Mutating a nanobody against holo-[acyl-carrier-protein] synthase

The target is bacterial holo-[acyl-carrier-protein] synthase: MIIGVGTDLVEIARIAQSIERLGERFIDRILTAAEKERWSEISNLEKANSFVAKRFAAKEAAVKALGTGIGLGVSFQHFNVSNLPSGQPVLTVDESIIARYDFPVSWHLSLTDEKAYAQAFVILESK

The starting nanobody, numbered sequentially rather than by an antibody scheme, is: QVQLVESGGGSVQAGGSLRLSCAASGYTPDIRSMGWFRQAPGKEREGVAALNVKSGRTYYADSVKGRFTVSLDNAKNTVYLQMNSLKPEDTALYYCAATRRYYFPSSSAEEMDYWGQGTQVTVSA

Here is the predicted structure of the unmutated complex.
């Protein structure tokens, strides 16, 4: 049963501007330690900015599916985006977030980007 | 135990070029960023350019974008600052710096873990 659905669309240039203006504080707010390590390995600046924009969009979409928004015990750090060998994105959510449900849940994530934008779509469902 | 030694400073006329070098010794794998700061007389030390050591990505202060280029030669453990189209307002003491954090020119100088002694750049009108 679908519990929630979320989507988010992010302008990559605004993410780039935030990184340049706020520096590491912005990165640390959005990315987990694992994601930051991956970000640190990307040599192409445009791809590095898109990487951050996709994670921002994914986590915004995830909190929309959750129905809470950021705050009150929910932060970007509770969500992690990794990839399968195929390149398929995988959303992993901290146990403190999913503990609010007394049944197992599944998270589904789709990511795409265009030159100017990153988009995420998240489904939260009961197993 | 990281030591940073700058060289390549000097005097040039406006429109000229200089290349600064920063030789690093005792470098450890936990250094994330290297970069350049400058301090003009009576002013605070300000960030000029930054380089992410692992990825090679670079960031620049708005005042130097398009004129300055930072680069790293891993084989020599040397960071360079190529300064083109120099202006009198670029006159300053230039410092090489390194940190175990990710540095951007907007970052505070207090976030740097290691400093060089500085090299003077003077640009005459």

All the structures and effects described here are computed predictions of the interface, not measurements.

The first mutant combines Arg57→Tyr in the nanobody's CDR2 loop with Ser106→Tyr in CDR3. Arg57 hydrogen-bonds to the target backbone at Trp39 and Ile42 and lies against Leu45, while Ser106 bonds to the backbone of the target's Glu20. The modelled interaction gets much weaker, and no reliable pose emerges. Rigid rings probably cannot reproduce the bonding geometry of a long arginine or a small serine.

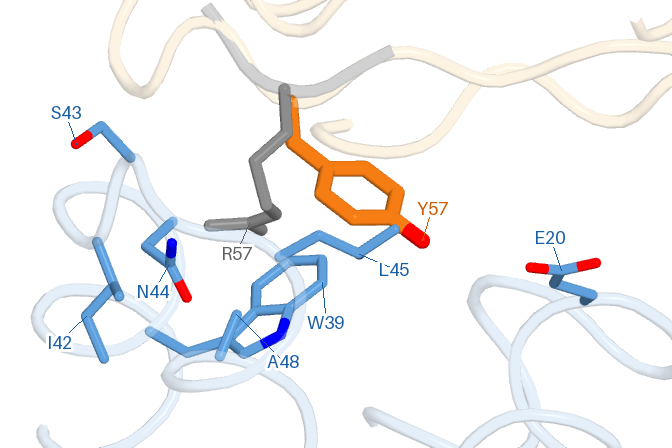
Arg57→Tyr overlaid on the earlier pose near Trp39, Ile42 and Leu45, with the old side chain gray, the new one orange and target residues blue. Only one of the repeated predictions is pictured each time, with dashes for its possible hydrogen bonds; the description keeps to bonds found in a majority of the models.

Next come Tyr102→Trp and Phe104→Gly, both in CDR3. Tyr102 rests against the target's Glu24, Lys36, Trp39 and Ser40, and Phe104 covers its Ile19, Gly23, Glu24 and Trp39. Together they weaken the modelled interaction sharply, leaving the nanobody's placement uncertain. Glycine gives up a whole nonpolar ring, and tryptophan may crowd the neighboring site.

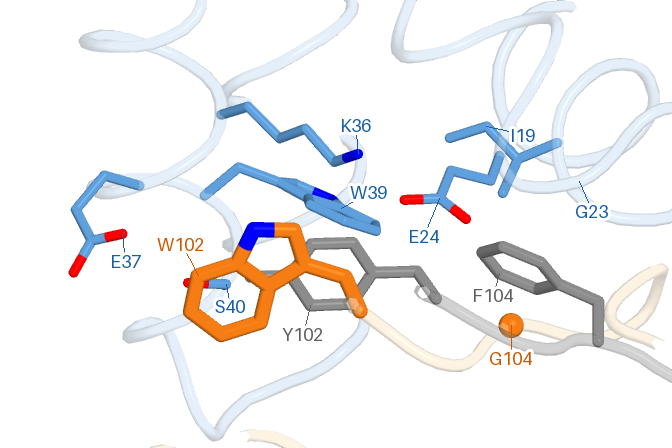
Tyr102→Trp and Phe104→Gly with the target's Ile19, Glu24, Lys36 and Trp39.

Arg57→Lys with Phe104→Val alters the backbone-bonding arginine and the ring over the target's Ile19 and Trp39. The modelled interaction is far weaker, with no trustworthy pose. Lysine keeps the charge but lacks arginine's flat, forked hydrogen-bonding tip, and valine stays nonpolar but has less reach, so shape may matter at either site.

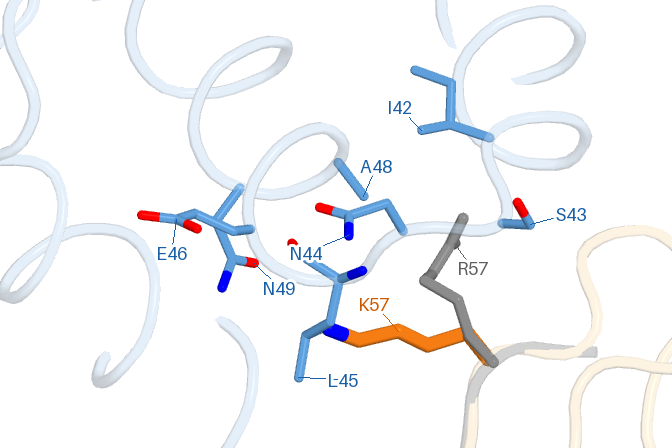
Arg57→Lys superimposed on the earlier pose beside the target's Ile42, Ser43 and Leu45.

Tyr59→Asp changes a CDR2 residue touching the target's Leu45, and Tyr102→Ser changes the ring beside its Lys36 and Trp39. A large drop in the modelled interaction follows, and the complex cannot be placed with confidence. Both replacements are small and polar, and likely leave nonpolar surface uncovered.

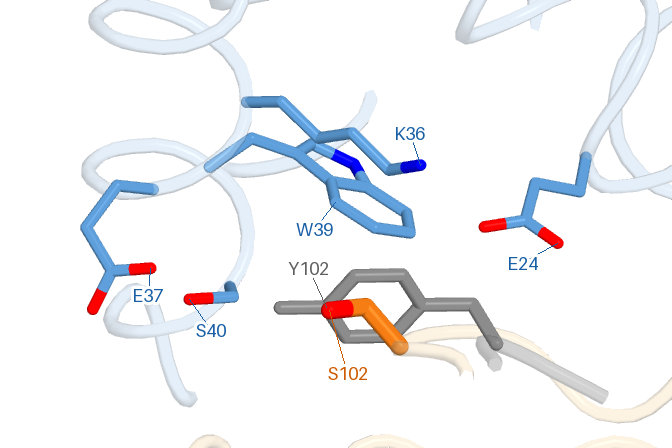
Tyr102→Ser overlaid on the earlier pose with the target's Glu24, Lys36, Trp39 and Ser40.

Thr99→Ser and Ala109→Pro involve CDR3 residues with no lasting hold on the target. The modelled interaction gets stronger, making this the best design so far, and both mutations carry forward. Neither new residue engages the target, so contacts do not explain the gain. Proline restricts backbone motion and might steady the loop, but that is a guess.

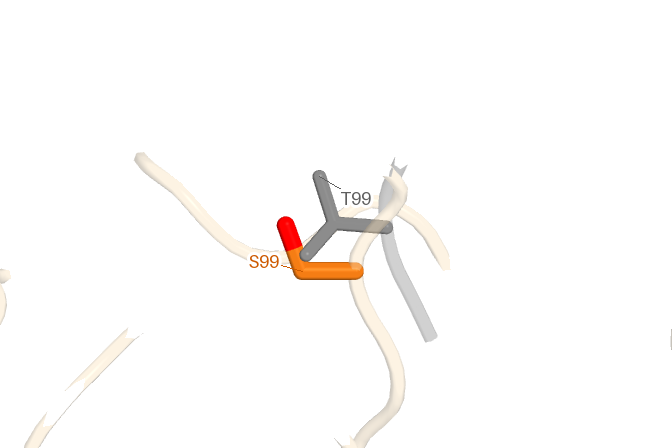
Thr99→Ser, with no target residue near enough to draw.

In CDR2, Lys54→Leu is paired with Ser55→Asn. Lys54 forms salt bridges with the target's Glu37 and Glu41, and Ser55 sits against Glu41. This time the modelled interaction falls steeply, and no dependable pose is found. Leucine cannot pair with the glutamates, a plausible cost, though the larger asparagine may also fit poorly.

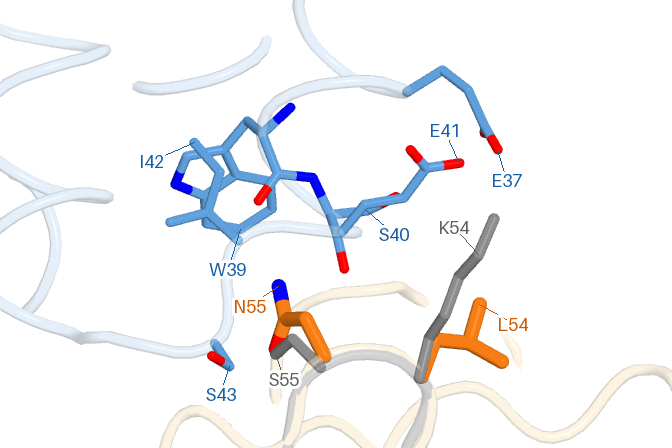
Lys54→Leu and Ser55→Asn laid onto the earlier pose near the target's Glu37 and Glu41.

Asp30→Ser changes a CDR1 residue without steady target contact, while Asn52→Ile changes a CDR2 residue that just grazes the target's Ser40. The pair strengthens the modelled interaction and is kept in the new best design so far. Ile52 settles against the target's Trp39, and the nanobody's Ser55 gains hydrogen bonds to the target backbone at Ser40 and Ile42. A nonpolar side chain suits tryptophan and may seat CDR2 better. Ser30 makes no steady contact, but removing a negative charge could also help against this acidic site.

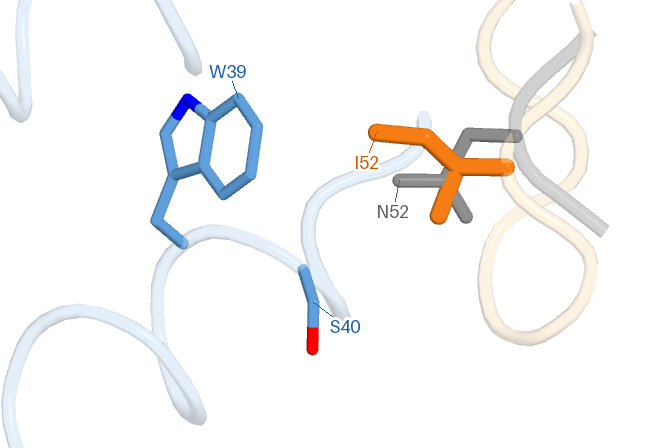
Asn52→Ile beside the target's Trp39 and Ser40.

Phe104→Gly now comes with Pro105→Leu. The phenylalanine covers the target's Ile19 and Trp39, whereas the proline has no regular contact. The modelled interaction becomes much weaker. Gly104 only brushes the target's Gly23, and Leu105 skims Ile19, Glu20 and Arg21. The nanobody also loses the bonds from Ser55 to Ile42 and from Ser106 to Glu20, suggesting that the disturbance spreads beyond the missing ring.

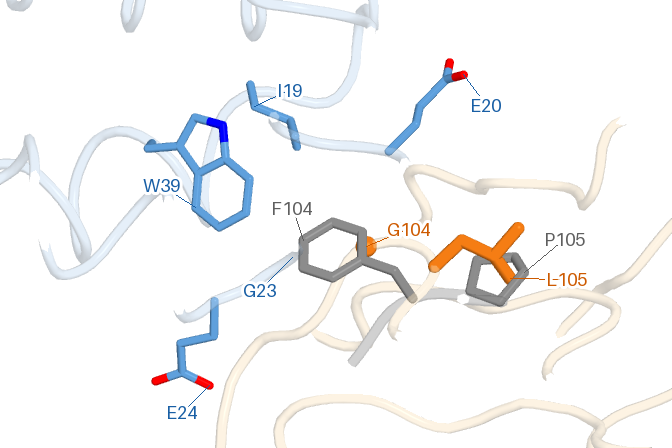
Phe104→Gly and Pro105→Leu with the target's Ile19, Glu20, Gly23 and Trp39.

Ser55→Thr and Ser106→Glu replace serines that bond to the target backbone, the former at Ser40 and Ile42 and the latter at Glu20. The result is a far weaker modelled interaction with no credible pose. Threonine keeps the hydroxyl but adds a methyl that may not fit. Glutamate cannot donate the same hydrogen bond and would bring negative charge toward Glu20.

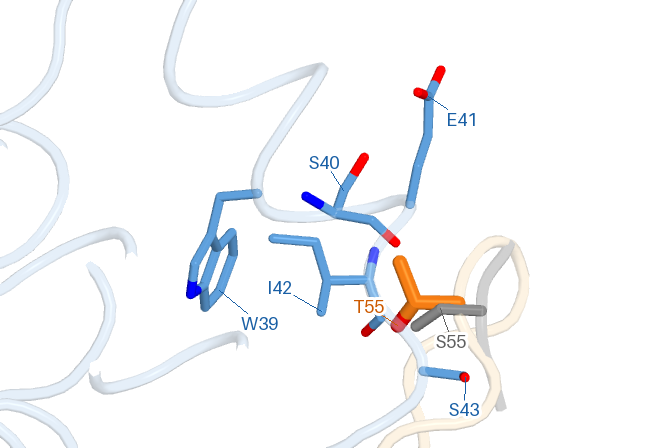
Ser55→Thr superimposed on the earlier pose near the target's Ser40, Glu41 and Ile42.

Another mutant joins Phe104→Gly, at the target's Ile19 and Trp39 patch, to Met112→Ile, at a CDR3 position with no steady contact. The modelled interaction weakens greatly. Neither new residue holds the target, although the nanobody's Ile52 picks up contact with Ser40. The lost ring is the likelier cause.

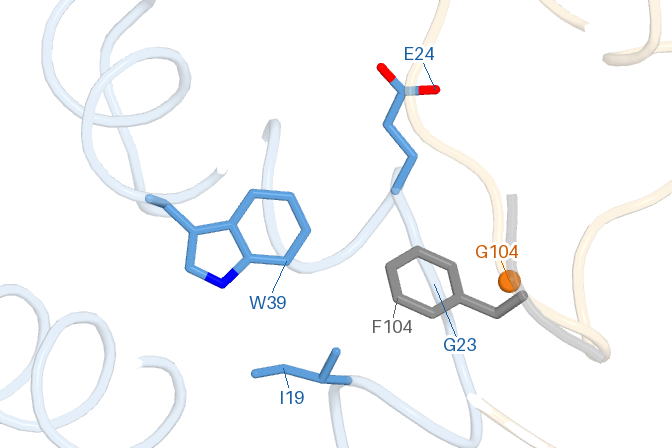
Phe104→Gly with the target's Ile19, Gly23, Glu24 and Trp39.

Arg32→Lys, at a CDR1 position that does not consistently touch the target, accompanies Phe104→Gly over that same patch. Again the modelled interaction is much weaker. Neither replacement makes steady contact, Ile52 leaves the target's Trp39, and Ser106 loses its bond to Glu20. Similar losses with different partner mutations point to Phe104 as an anchor.

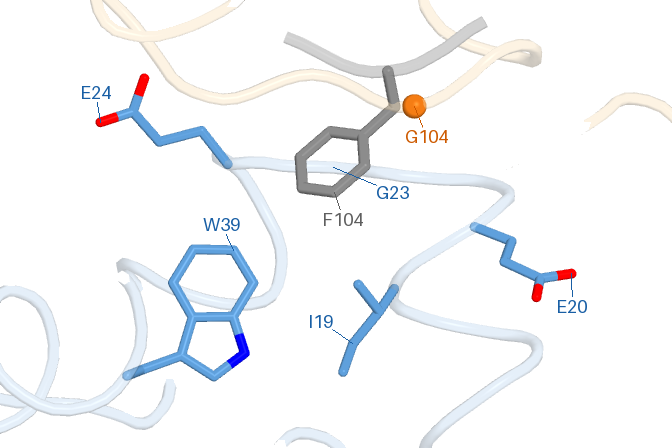
Phe104→Gly near the target's Ile19, Glu20, Gly23 and Trp39.

Tyr102→Val and Ser106→Gly are tried next. In the best design so far, Tyr102 hydrogen-bonds to the target's Ser40 as well as lying against Lys36 and Trp39, and Ser106 bonds to the Glu20 backbone. The modelled interaction suffers heavily, and the pose is unresolved. Both hydroxyls are gone, along with the tyrosine ring, which probably costs polar and nonpolar contact at once.

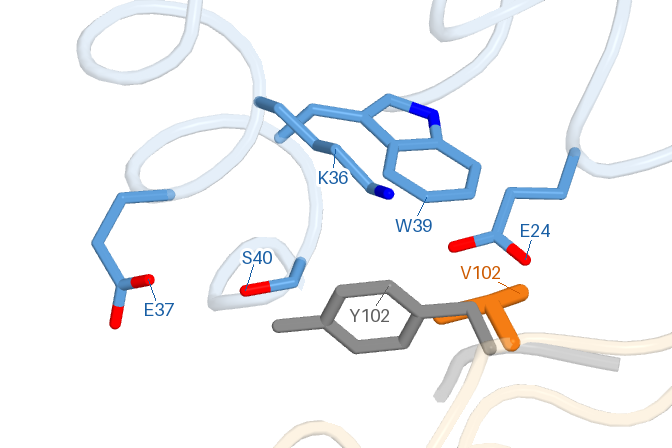
Tyr102→Val overlaid on the earlier pose beside the target's Lys36, Trp39 and Ser40.

Val53→Thr in CDR2 and Arg100→Glu in CDR3 affect residues without persistent target contacts. The modelled interaction is essentially unchanged, and the mutations are not kept. The new side chains also stay clear of the target, which may be why even a charge reversal is tolerated.

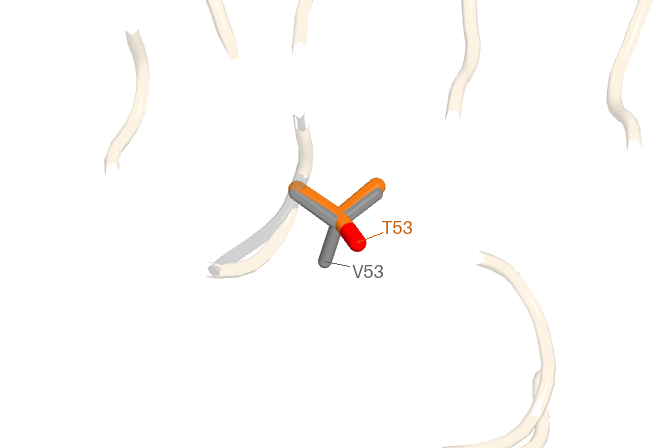
Val53→Thr, with no target residue within drawing range.

Thr58→Leu and Tyr59→Trp are CDR2 neighbors. Thr58 lightly touches the target's Leu45, and Tyr59 now lies against both Glu20 and Leu45. With these mutations the modelled interaction gets far weaker. Leu58 still only grazes Leu45, while Trp59 keeps Leu45 and trades Glu20 for Trp39. The wider ring may fit less well, but this modest shift does not clearly explain so large a loss.

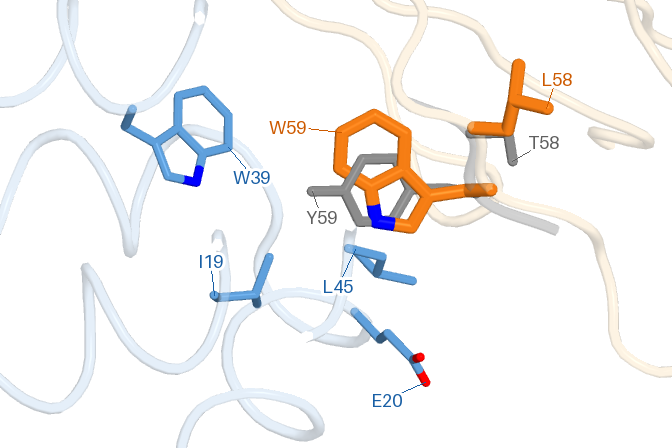
Thr58→Leu and Tyr59→Trp with the target's Glu20, Trp39 and Leu45.

Tyr102→Trp and Phe104→Gln change the CDR3 rings that share the target's Glu24 and Trp39. The modelled interaction declines sharply. Trp102 keeps much of the packing, reaches Glu37 and bonds through its own backbone to Glu24, but lacks the hydrogen bond to Ser40, a residue Ile52 now touches. Gln104 contacts only Gly23. A polar amide seems a poor substitute for a ring over Ile19 and Trp39.

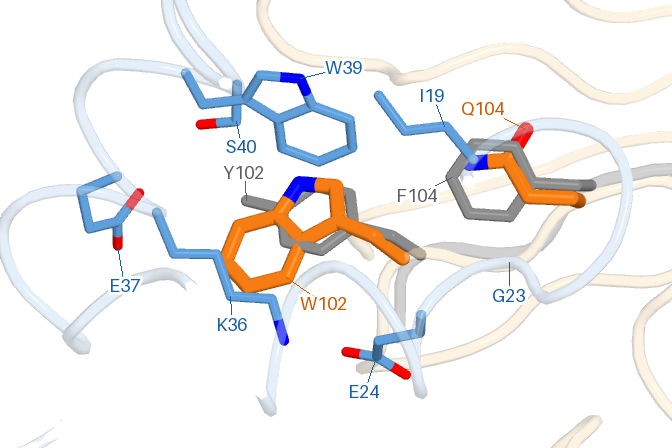
Tyr102→Trp and Phe104→Gln among the target's Ile19, Gly23, Glu37, Trp39 and Ser40.

Lys54→Arg swaps the partner of the target's Glu37 and Glu41, and Phe104→Asp swaps the ring between its Ile19 and Glu24. Here the modelled interaction is much weaker, without a convincing pose. Arginine could in principle keep the salt bridges, so aspartate is the stronger suspect: it would put negative charge on a nonpolar patch beside Glu24.

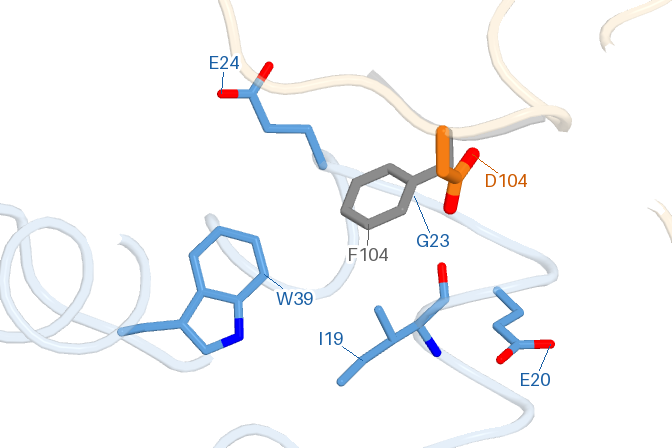
Phe104→Asp laid onto the earlier pose near the target's Ile19, Glu24 and Trp39.

Ile52→Leu and Ser55→Val change the residue against the target's Trp39 and the serine bonded to its Ser40 and Ile42 backbone. The modelled interaction gets weaker, though not drastically. Leu52 still meets Trp39, and Val55 lies against Glu41, Ile42 and Ser43 without the hydrogen bonds. The added packing apparently does not make up for serine's small, well-placed hydroxyl.

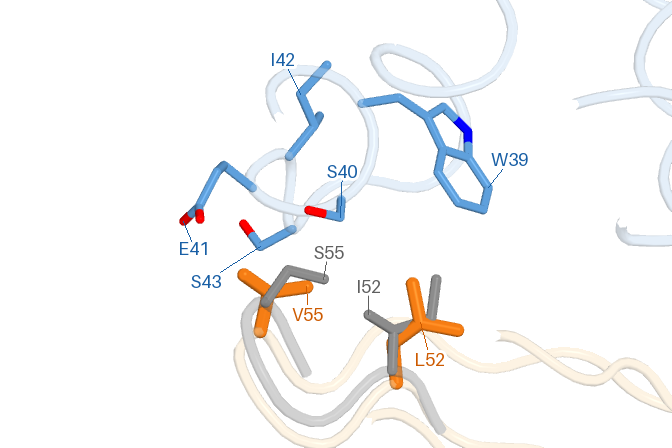
Ile52→Leu and Ser55→Val with the target's Trp39, Ser40, Glu41 and Ile42.

The best design overall carries Asp30→Ser, Asn52→Ile, Thr99→Ser and Ala109→Pro. Its modelled interaction is much stronger than that of the starting nanobody, and its interface is confidently predicted.

Its sequence is: QVQLVESGGGSVQAGGSLRLSCAASGYTPSIRSMGWFRQAPGKEREGVAALIVKSGRTYYADSVKGRFTVSLDNAKNTVYLQMNSLKPEDTALYYCAASRRYYFPSSSPEEMDYWGQGTQVTVSA

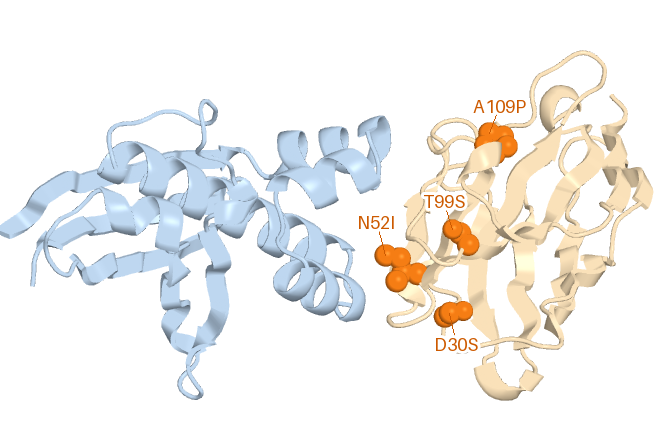
The final complex, with the target pale blue, the nanobody pale orange and the side chains that differ from the start shown as orange spheres.

Because the mutations came in pairs, each position's role is inferred. The predictions favor covering the target's Trp39 and its nonpolar neighbors, with phenylalanine at nanobody position 104 over Ile19, tyrosine at 102 reaching Ser40, isoleucine at 52 on Trp39 itself, and tyrosine at 59 against Leu45. They also favor well-placed hydrogen bonds to the target's backbone, supplied by small serines at 55 and 106 and a long arginine at 57.

The target's acidic residues are met by positive side chains: Lys54 pairs with Glu37 and Glu41, Arg101 with Glu24 and Asp28, and the framework's Lys65 with Glu20, although the latter two nanobody positions are untested. The predictions argue against shrinking the aromatic residues, enlarging the tyrosines to tryptophan, replacing the bonding serines or Arg57, and introducing negative charge beside the target's glutamates. They favor keeping these contacts intact while varying the loop positions around them that touch the target little or not at all.